# Editing a nanobody against a bacterial cupin protein

The target is a bacterial cupin domain-containing protein, possibly just one domain of it. The nanobody sits against a patch of β-strands and nearby loops.

Target sequence: MIAITRVYSDANGESHFEDFEVPLKNNGDIGFLSDDEPVKSIVFREVSPSYDYDFHNAPNRQYIVLLEGGVEIETSLGEKRTFNTGSILLVEDTTGKGHKTKNIEPKLRKSIFIKL

Starting nanobody: DVQLVESGGGLVQAGGSLRLSCAASGFTFSDSNMYWGRQAPGKGREWVSGILARGGMVAYASSVKGRFTISRDNAKNTLYLQMNNLKPEDTALYYCAKAKSDPVSLTDLSGAAYWGQGTQVTVSS

Folding the sequences together gives this model.
């Protein structure tokens, strides 16, 4: 199973987490594959271990694949979750109160952003 | 006009299977997040499953996870619910719903704006 955590804004502007699964189909010896998903671009990012950013919105709908390091995300109503290497996020809170992001490891955080 | 037409319901014994279909028209199906919900007699609407428009990502109510599978065929404008290992407590009117807009919650029905008439599923013990 491949799980993705979504960060989204409700109608009142509050941000929330939601957990989703990626449907995978048997493709024989090459394994289980999802359907193709078209994307616009990718961006690679490194961020200082001291990164601690107050409430902000996602600049666009995008996946974030965490390659190294760890991150804590806090939603607008105070729910916090920690995401480690290998976590996949779908951030969609492009409006509303947004979320906070901070590094939780004393090393550079490395990630891929996949813009939709 | 948005139209959602469910089919595939019926009477089935416990442990059996059914596949529900929801034919959609009047909107761009491939851009819309979709839900299945159900309503048992004398009870409120219950969220069953949600599916995102893009990426195909899905979520299920805990009561059906592992037994039900939501899917969509964007070429046919059709939403599906494969229901396996049916139990008497699955007896309900099942309906599909279209999300109002994106982003909204897909793990409850608060984001749903348009509903079908539903198809009856009756599971005998």
């Amino acid at each position: 199973m491949i799980a993705i955590t979504r960060v989204y804004s409700d109608a009142n502007g509050e941000s929330h987490f939601e957990d989703f699964e990626v449907p995978l189909k048997n493709n024989g010896d090459i394994g289980f594959l999802s359907d193709d998903e078209p994307v616009k671009s990718i961006v690679f990012r490194e961020v200082s271990p001291s990164y601690d950013y107050d409430f902000h919105n996602a600049p666009n709908r995008q996946y974030i694949v965490l390659l190294e390091g760890g991150v804590e995300i806090e939603t607008s109503l105070g729910e916090k979750r920690t995401f480690n290497t290998g976590s996949i996020l779908l951030v969609e809170d492009t409006t509303g109160k947004g979320h906070k992001t901070k590094n939780i490891e004393p090393k550079l955080r490395k990630s891929i952003f996949i813009k939709l | 006009d948005v139209q959602l037409v469910e089919s595939g319901g019926g009477l089935v014994q416990a442990g059996g299977s059914l596949r529900l279909s929801c034919a959609a028209s009047g909107f761009t199906f491939s851009d819309s997040n979709m839900y299945w919900g159900r309503q048992a007699p004398g009870k409120g609407r219950e969220w069953v499953s949600g599916i995102l428009a893009r990426g195909g990502m899905v979520a299920y109510a805990s009561s059906v996870k592992g037994r039900f599978t939501i899917s969509r065929d964007n070429a046919k404008n059709t939403l599906y619910l494969q229901m396996n290992n049916l139990k008497p407590e699955d007896t309900a009117l099942y309906y599909c719903a279209k999300a109002k807009s994106d982003p909204v919650s897909l793990t409850d029905l608060s984001g749903a704006a348009y509903w079908g008439q539903g198809t009856q599923v009756t599971v005998s013990s």

Numbering runs sequentially along each chain and follows no antibody scheme. Every structure and every change in binding here is computed, and none has been measured.

In the starting design, CDR2 residues L52, M57 and A59 gather around target F20, with M57 also reaching target I4, V22 and Y63. Binder V58 pairs its backbone with that of target E21, which also forms a salt bridge with framework K65. In CDR3, V104 through T107 lie along target R6, Y8, E18 and F20.

## Mutant 1: L52R

Binder L52 rests against target F20. Changing it to arginine loosens the predicted grip, so the starting design stays.

The mutant has no reliable pose from which to read contacts. A reasonable guess is that a charged group is costly to bury where a nonpolar side chain covered an aromatic ring.

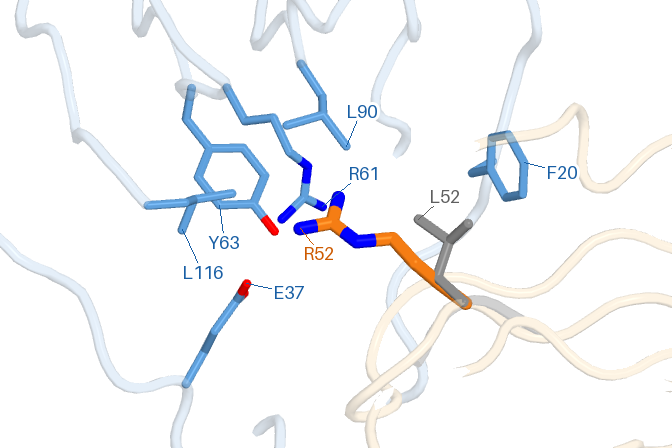
L52R laid onto the earlier pose, with the old side chain in gray, the new one in orange, and target residues including F20, R61 and L90 in blue. Throughout, dashed lines are the polar contacts of just the one model drawn; a bond that most other predictions lack is treated as absent in the text.

## Mutant 2: P103T

P103, in CDR3, only grazes target R6, Y8, S9 and E92. If P103T is tested, it should come out far ahead of the starting design, and it becomes the best design so far.

T103 lies against target D10 and makes a backbone-to-backbone hydrogen bond with target A11. Next door, binder D102 gains a backbone hydrogen bond to target R6. Proline restricts the chain and lacks an amide hydrogen, so replacing it may let the loop settle into a better shape for hydrogen bonding.

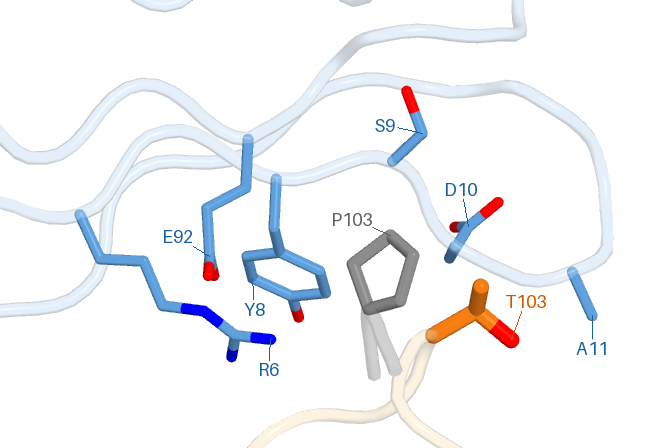
P103T with target R6, Y8, S9, D10, A11 and E92.

## Mutant 3: V58R

Besides its backbone pairing with target E21, binder V58 leans on E21 and P23. V58R is expected to lower affinity for the target and is dropped.

Arginine keeps the backbone bond and the P23 contact but no longer packs against E21, and no salt bridge to that glutamate appears. Valine favors an extended backbone, and its compact shape probably suits this strand pairing better.

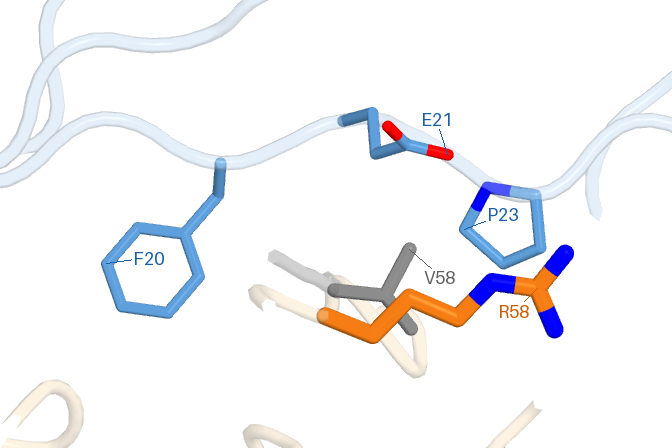
V58R beside target F20, E21 and P23.

## Mutant 4: V104K

Binder V104 hydrogen-bonds to target R6 through its backbone. With lysine in its place, the modelled hold on the target weakens, so valine stays.

The backbone bond survives, and the contacts do not explain the loss. Lysine's length, or its positive charge near an arginine, may be unwelcome.

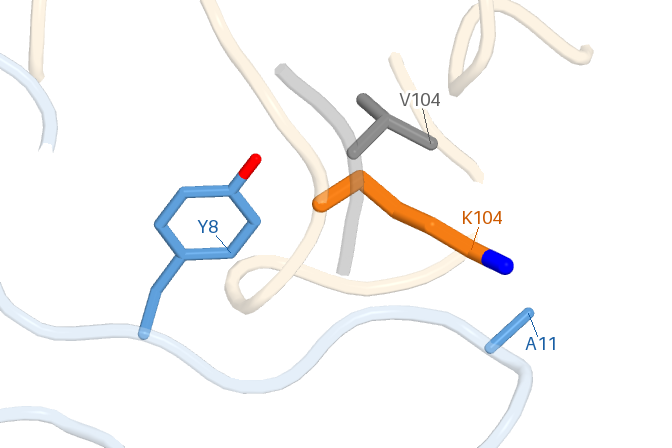
V104K near target Y8 and A11.

## Mutant 5: V58I

This edit adds one carbon to the binder valine that sits against target E21 and P23. In a test, V58I should fall behind the best design so far, and it is not kept.

Isoleucine touches the same residues and keeps the backbone bond, so no missing contact accounts for the result. The spot may simply fit valine too closely to welcome anything larger.

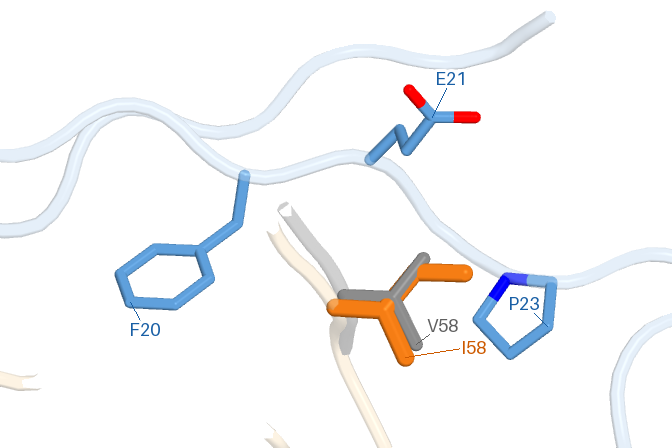
V58I with target F20, E21 and P23.

## Mutant 6: A59H

Binder A59 sets its methyl group against target F20. A59H is expected to lower affinity sharply and is discarded.

No dependable binding geometry emerges. The likely problem is space, since an imidazole ring in place of a methyl could push CDR2 away from the target strand.

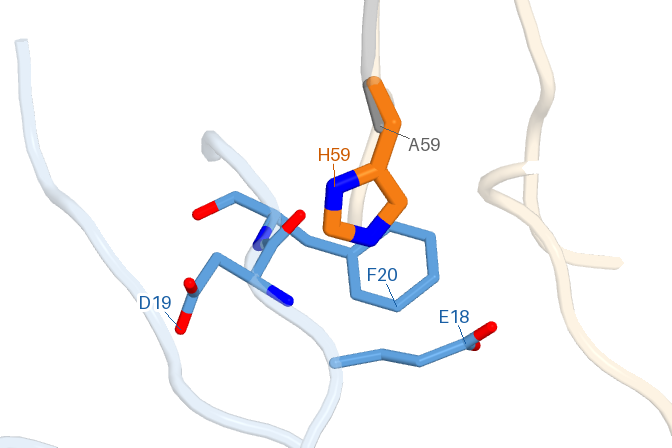
A59H superimposed on the earlier pose, with target E18, D19 and F20.

## Mutant 7: L52F

Here the binder leucine touching target F20 becomes phenylalanine. The predicted grip stays about as it was, and leucine is retained.

F52 reaches target R6 and L90 as well as F20. Elsewhere, binder T107 gains contact with F20, while binder R54 loses contact with target L116. These changes may offset one another. Taken with L52R, this suggests that nonpolar character matters more here than exact size.

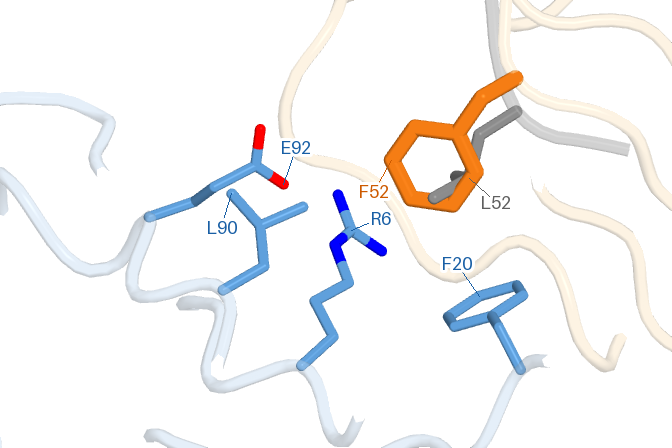
L52F among target R6, F20, L90 and E92.

## Mutant 8: V58T

Threonine keeps the branched shape of binder V58, which contacts target E21 and P23, but trades a methyl for a hydroxyl. If tested, V58T should land far behind the best design so far, so valine remains.

The pose is too uncertain to interpret, though a hydroxyl could be costly in a spot shielded from water. With arginine and isoleucine also scoring as losses, the position seems sensitive to both size and polarity.

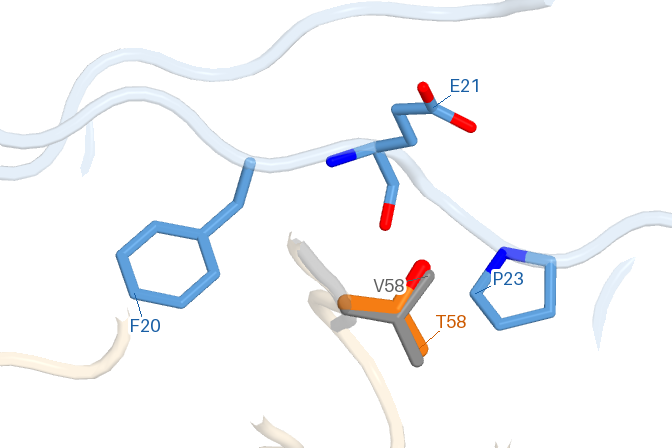
V58T placed on the earlier pose beside target F20, E21 and P23.

## Mutant 9: G55L

G55, in CDR2, makes only glancing contact with target E37 and Y63. G55L is expected to raise affinity, and it joins P103T in the best design so far.

L55 nestles against target V22 and E37 and makes a backbone hydrogen bond to E37. It plausibly fills space that glycine left empty, extending the nonpolar patch where binder M57 already meets V22.

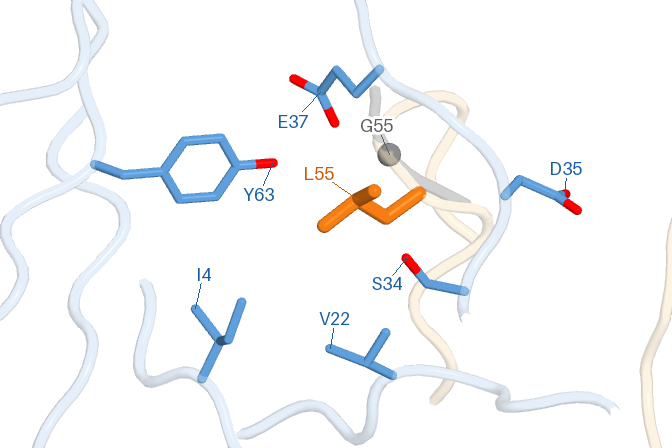
G55L with target I4, V22, S34, D35, E37 and Y63.

## Mutant 10: V104I

Binder V104, whose backbone bonds to target R6, is enlarged to isoleucine. This loosens the computed grip, and the edit is left out.

The R6 bond persists, and binder L106 gains contact with R6. However, binder V58 loses its packing against target P23, as does binder D102 against target R61. The extra bulk may shift how the whole nanobody sits.

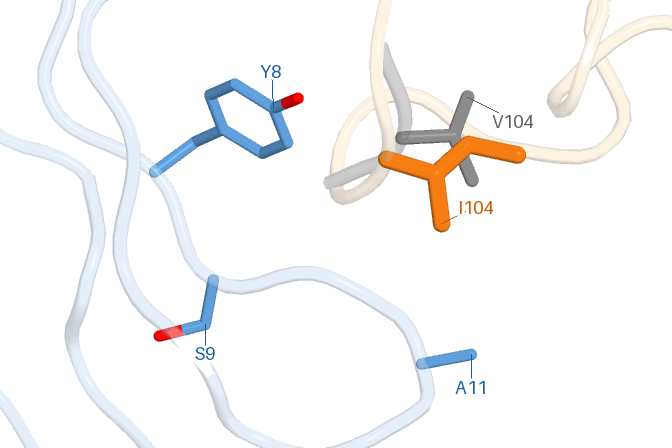
V104I near target Y8, S9 and A11.

## Mutant 11: L106H

Binder L106 touches target F20 and hydrogen-bonds to target E18 through its backbone. Put to the test, L106H should come out about level with the best design so far, which keeps its leucine.

Histidine preserves both interactions and adds a hydrogen bond to target R6, while binder D102 stops packing against target R61. The new bond may only repay that loss, or the cost of taking polar groups out of water.

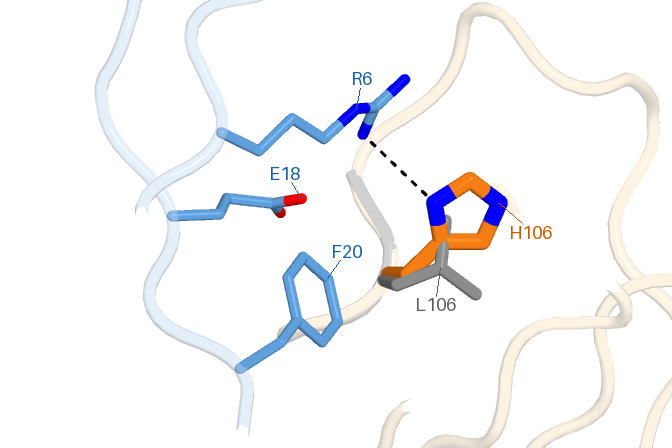
L106H with target R6, E18 and F20.

## Mutant 12: T103L

In the model of the best design so far, which now includes G55L, binder T103 only skims target R6, Y8, S9 and E92. T103L is expected to leave affinity essentially intact and is not adopted.

Leucine settles against target R61 and E92, but binder D102 loses its own packing on R61, possibly an even trade. That leucine can stand in for threonine suggests the earlier gain came mostly from removing proline.

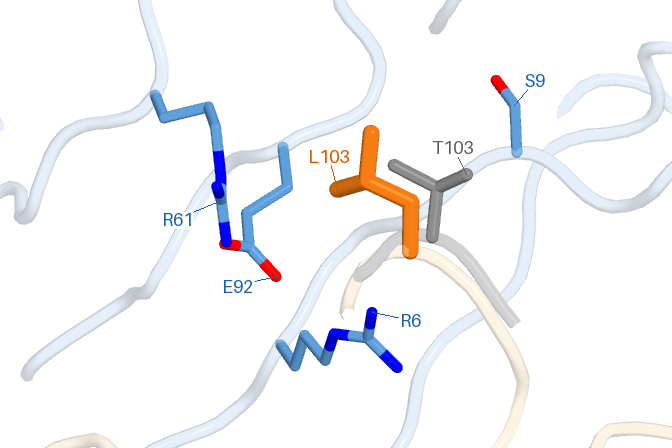
T103L among target R6, S9, R61 and E92.

## Mutant 13: L106N

Binder L106, with its contact to target F20 and backbone bond to target E18, becomes the polar asparagine. The modelled hold is much the same, and leucine stays.

N106 maintains both interactions. Binder R54 picks up target L90, while binder L55 loses target V22. A hydrophobic side chain appears unnecessary at position 106.

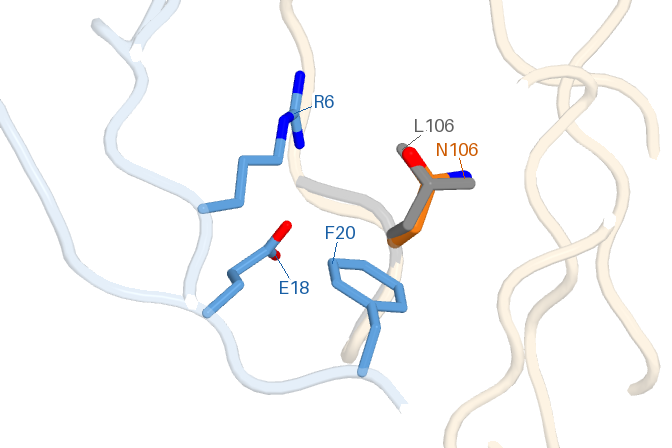
L106N beside target R6, E18 and F20.

## Mutant 14: L106Q

A longer amide now replaces the same binder leucine next to target E18 and F20. If L106Q is tested, it should roughly tie with the best design so far, which is left unchanged.

Glutamine also keeps the E18 backbone bond and the F20 contact. Binder R54 gains target L90, while packing is lost between binder L55 and target V22 and between binder D102 and target R61. The tolerance at 106 is consistent with its backbone doing much of the work.

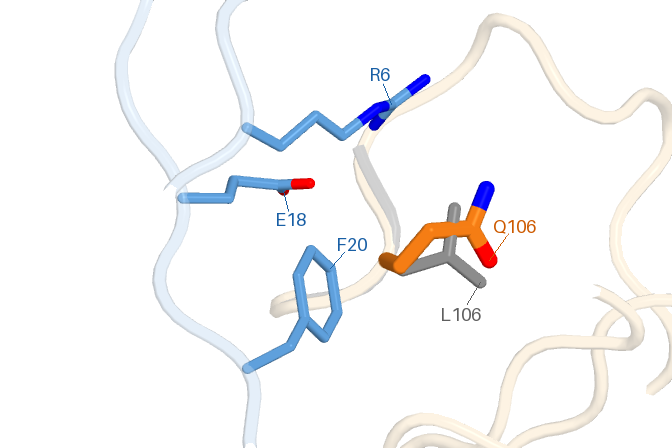
L106Q alongside target R6, E18 and F20.

## Mutant 15: S105I

Binder S105 sits against target Y8 and hydrogen-bonds to target E18. S105I is expected to cut affinity by a large margin, so serine stays.

Isoleucine still touches Y8, but it has no hydroxyl and the E18 bond disappears. Losing that bond while crowding a carboxylate with a bulky nonpolar group probably explains the drop.

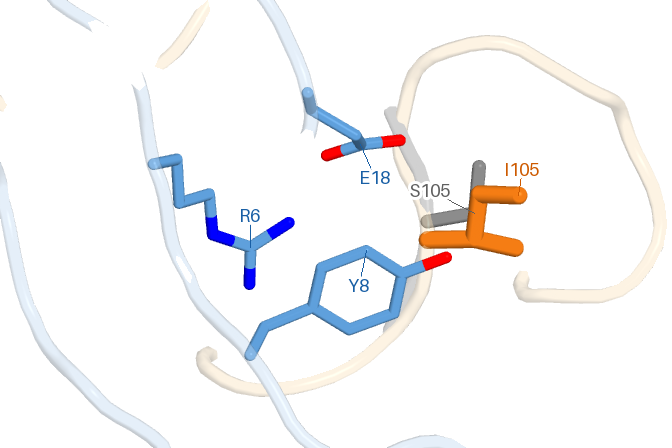
S105I with target R6, Y8 and E18.

## Mutant 16: V104A

Binder V104, bonded through its backbone to target R6, is trimmed to alanine. The predicted grip is about unchanged, and the edit is not carried forward.

A104 keeps the bond. Binder T103 gains its own backbone bond to R6, and binder D102 loses packing against target R61. Since lysine and isoleucine both fared worse, this position seems to accept a smaller side chain more readily than a larger one.

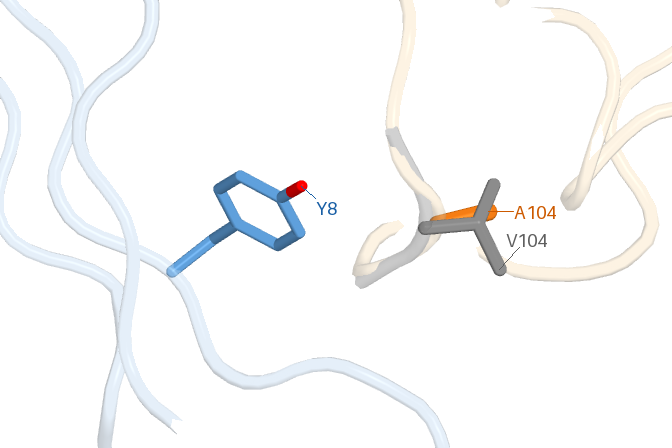
V104A next to target Y8.

## The best design overall

The best design carries P103T and G55L: DVQLVESGGGLVQAGGSLRLSCAASGFTFSDSNMYWGRQAPGKGREWVSGILARLGMVAYASSVKGRFTISRDNAKNTLYLQMNNLKPEDTALYYCAKAKSDTVSLTDLSGAAYWGQGTQVTVSS

It is predicted to bind far better than the starting nanobody, and its interface is modelled with confidence.

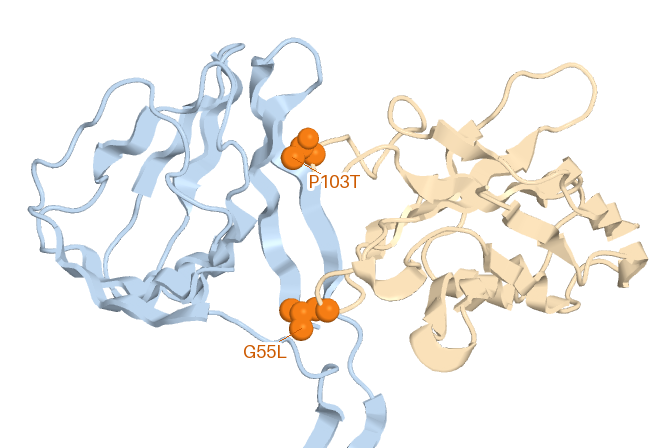
The final complex, with the target in pale blue, the binder in pale orange, and the side chains from P103T and G55L as orange spheres.

## What this target wants from a binder

The predictions favor a nonpolar CDR2 surface over target F20 and V22. On the binder, that means leucine or phenylalanine at 52, leucine at 55, a small alanine at 59, and valine at 58, where the backbone pairs with target E21. Binder M57 lies in the middle of this patch, and binder R54, K65 and D102 form salt bridges with target E37, E21 and R61, respectively. None of those binder residues was edited, so their importance is inferred from contacts alone.

In CDR3, the predictions favor hydrogen bonds to target R6 and E18, many of them made by the backbone. Binder S105 and the unedited T107 offer hydroxyls to E18. Position 103 does better with threonine than proline and accepts leucine too, 104 suits valine or alanine, and 106 tolerates leucine, histidine, asparagine or glutamine.

The binder changes to avoid, by these predictions, are arginine at 52, a larger or more polar residue at 58, a bulky ring at 59, a side chain larger than valine at 104, and a bulky hydrophobe in place of serine at 105.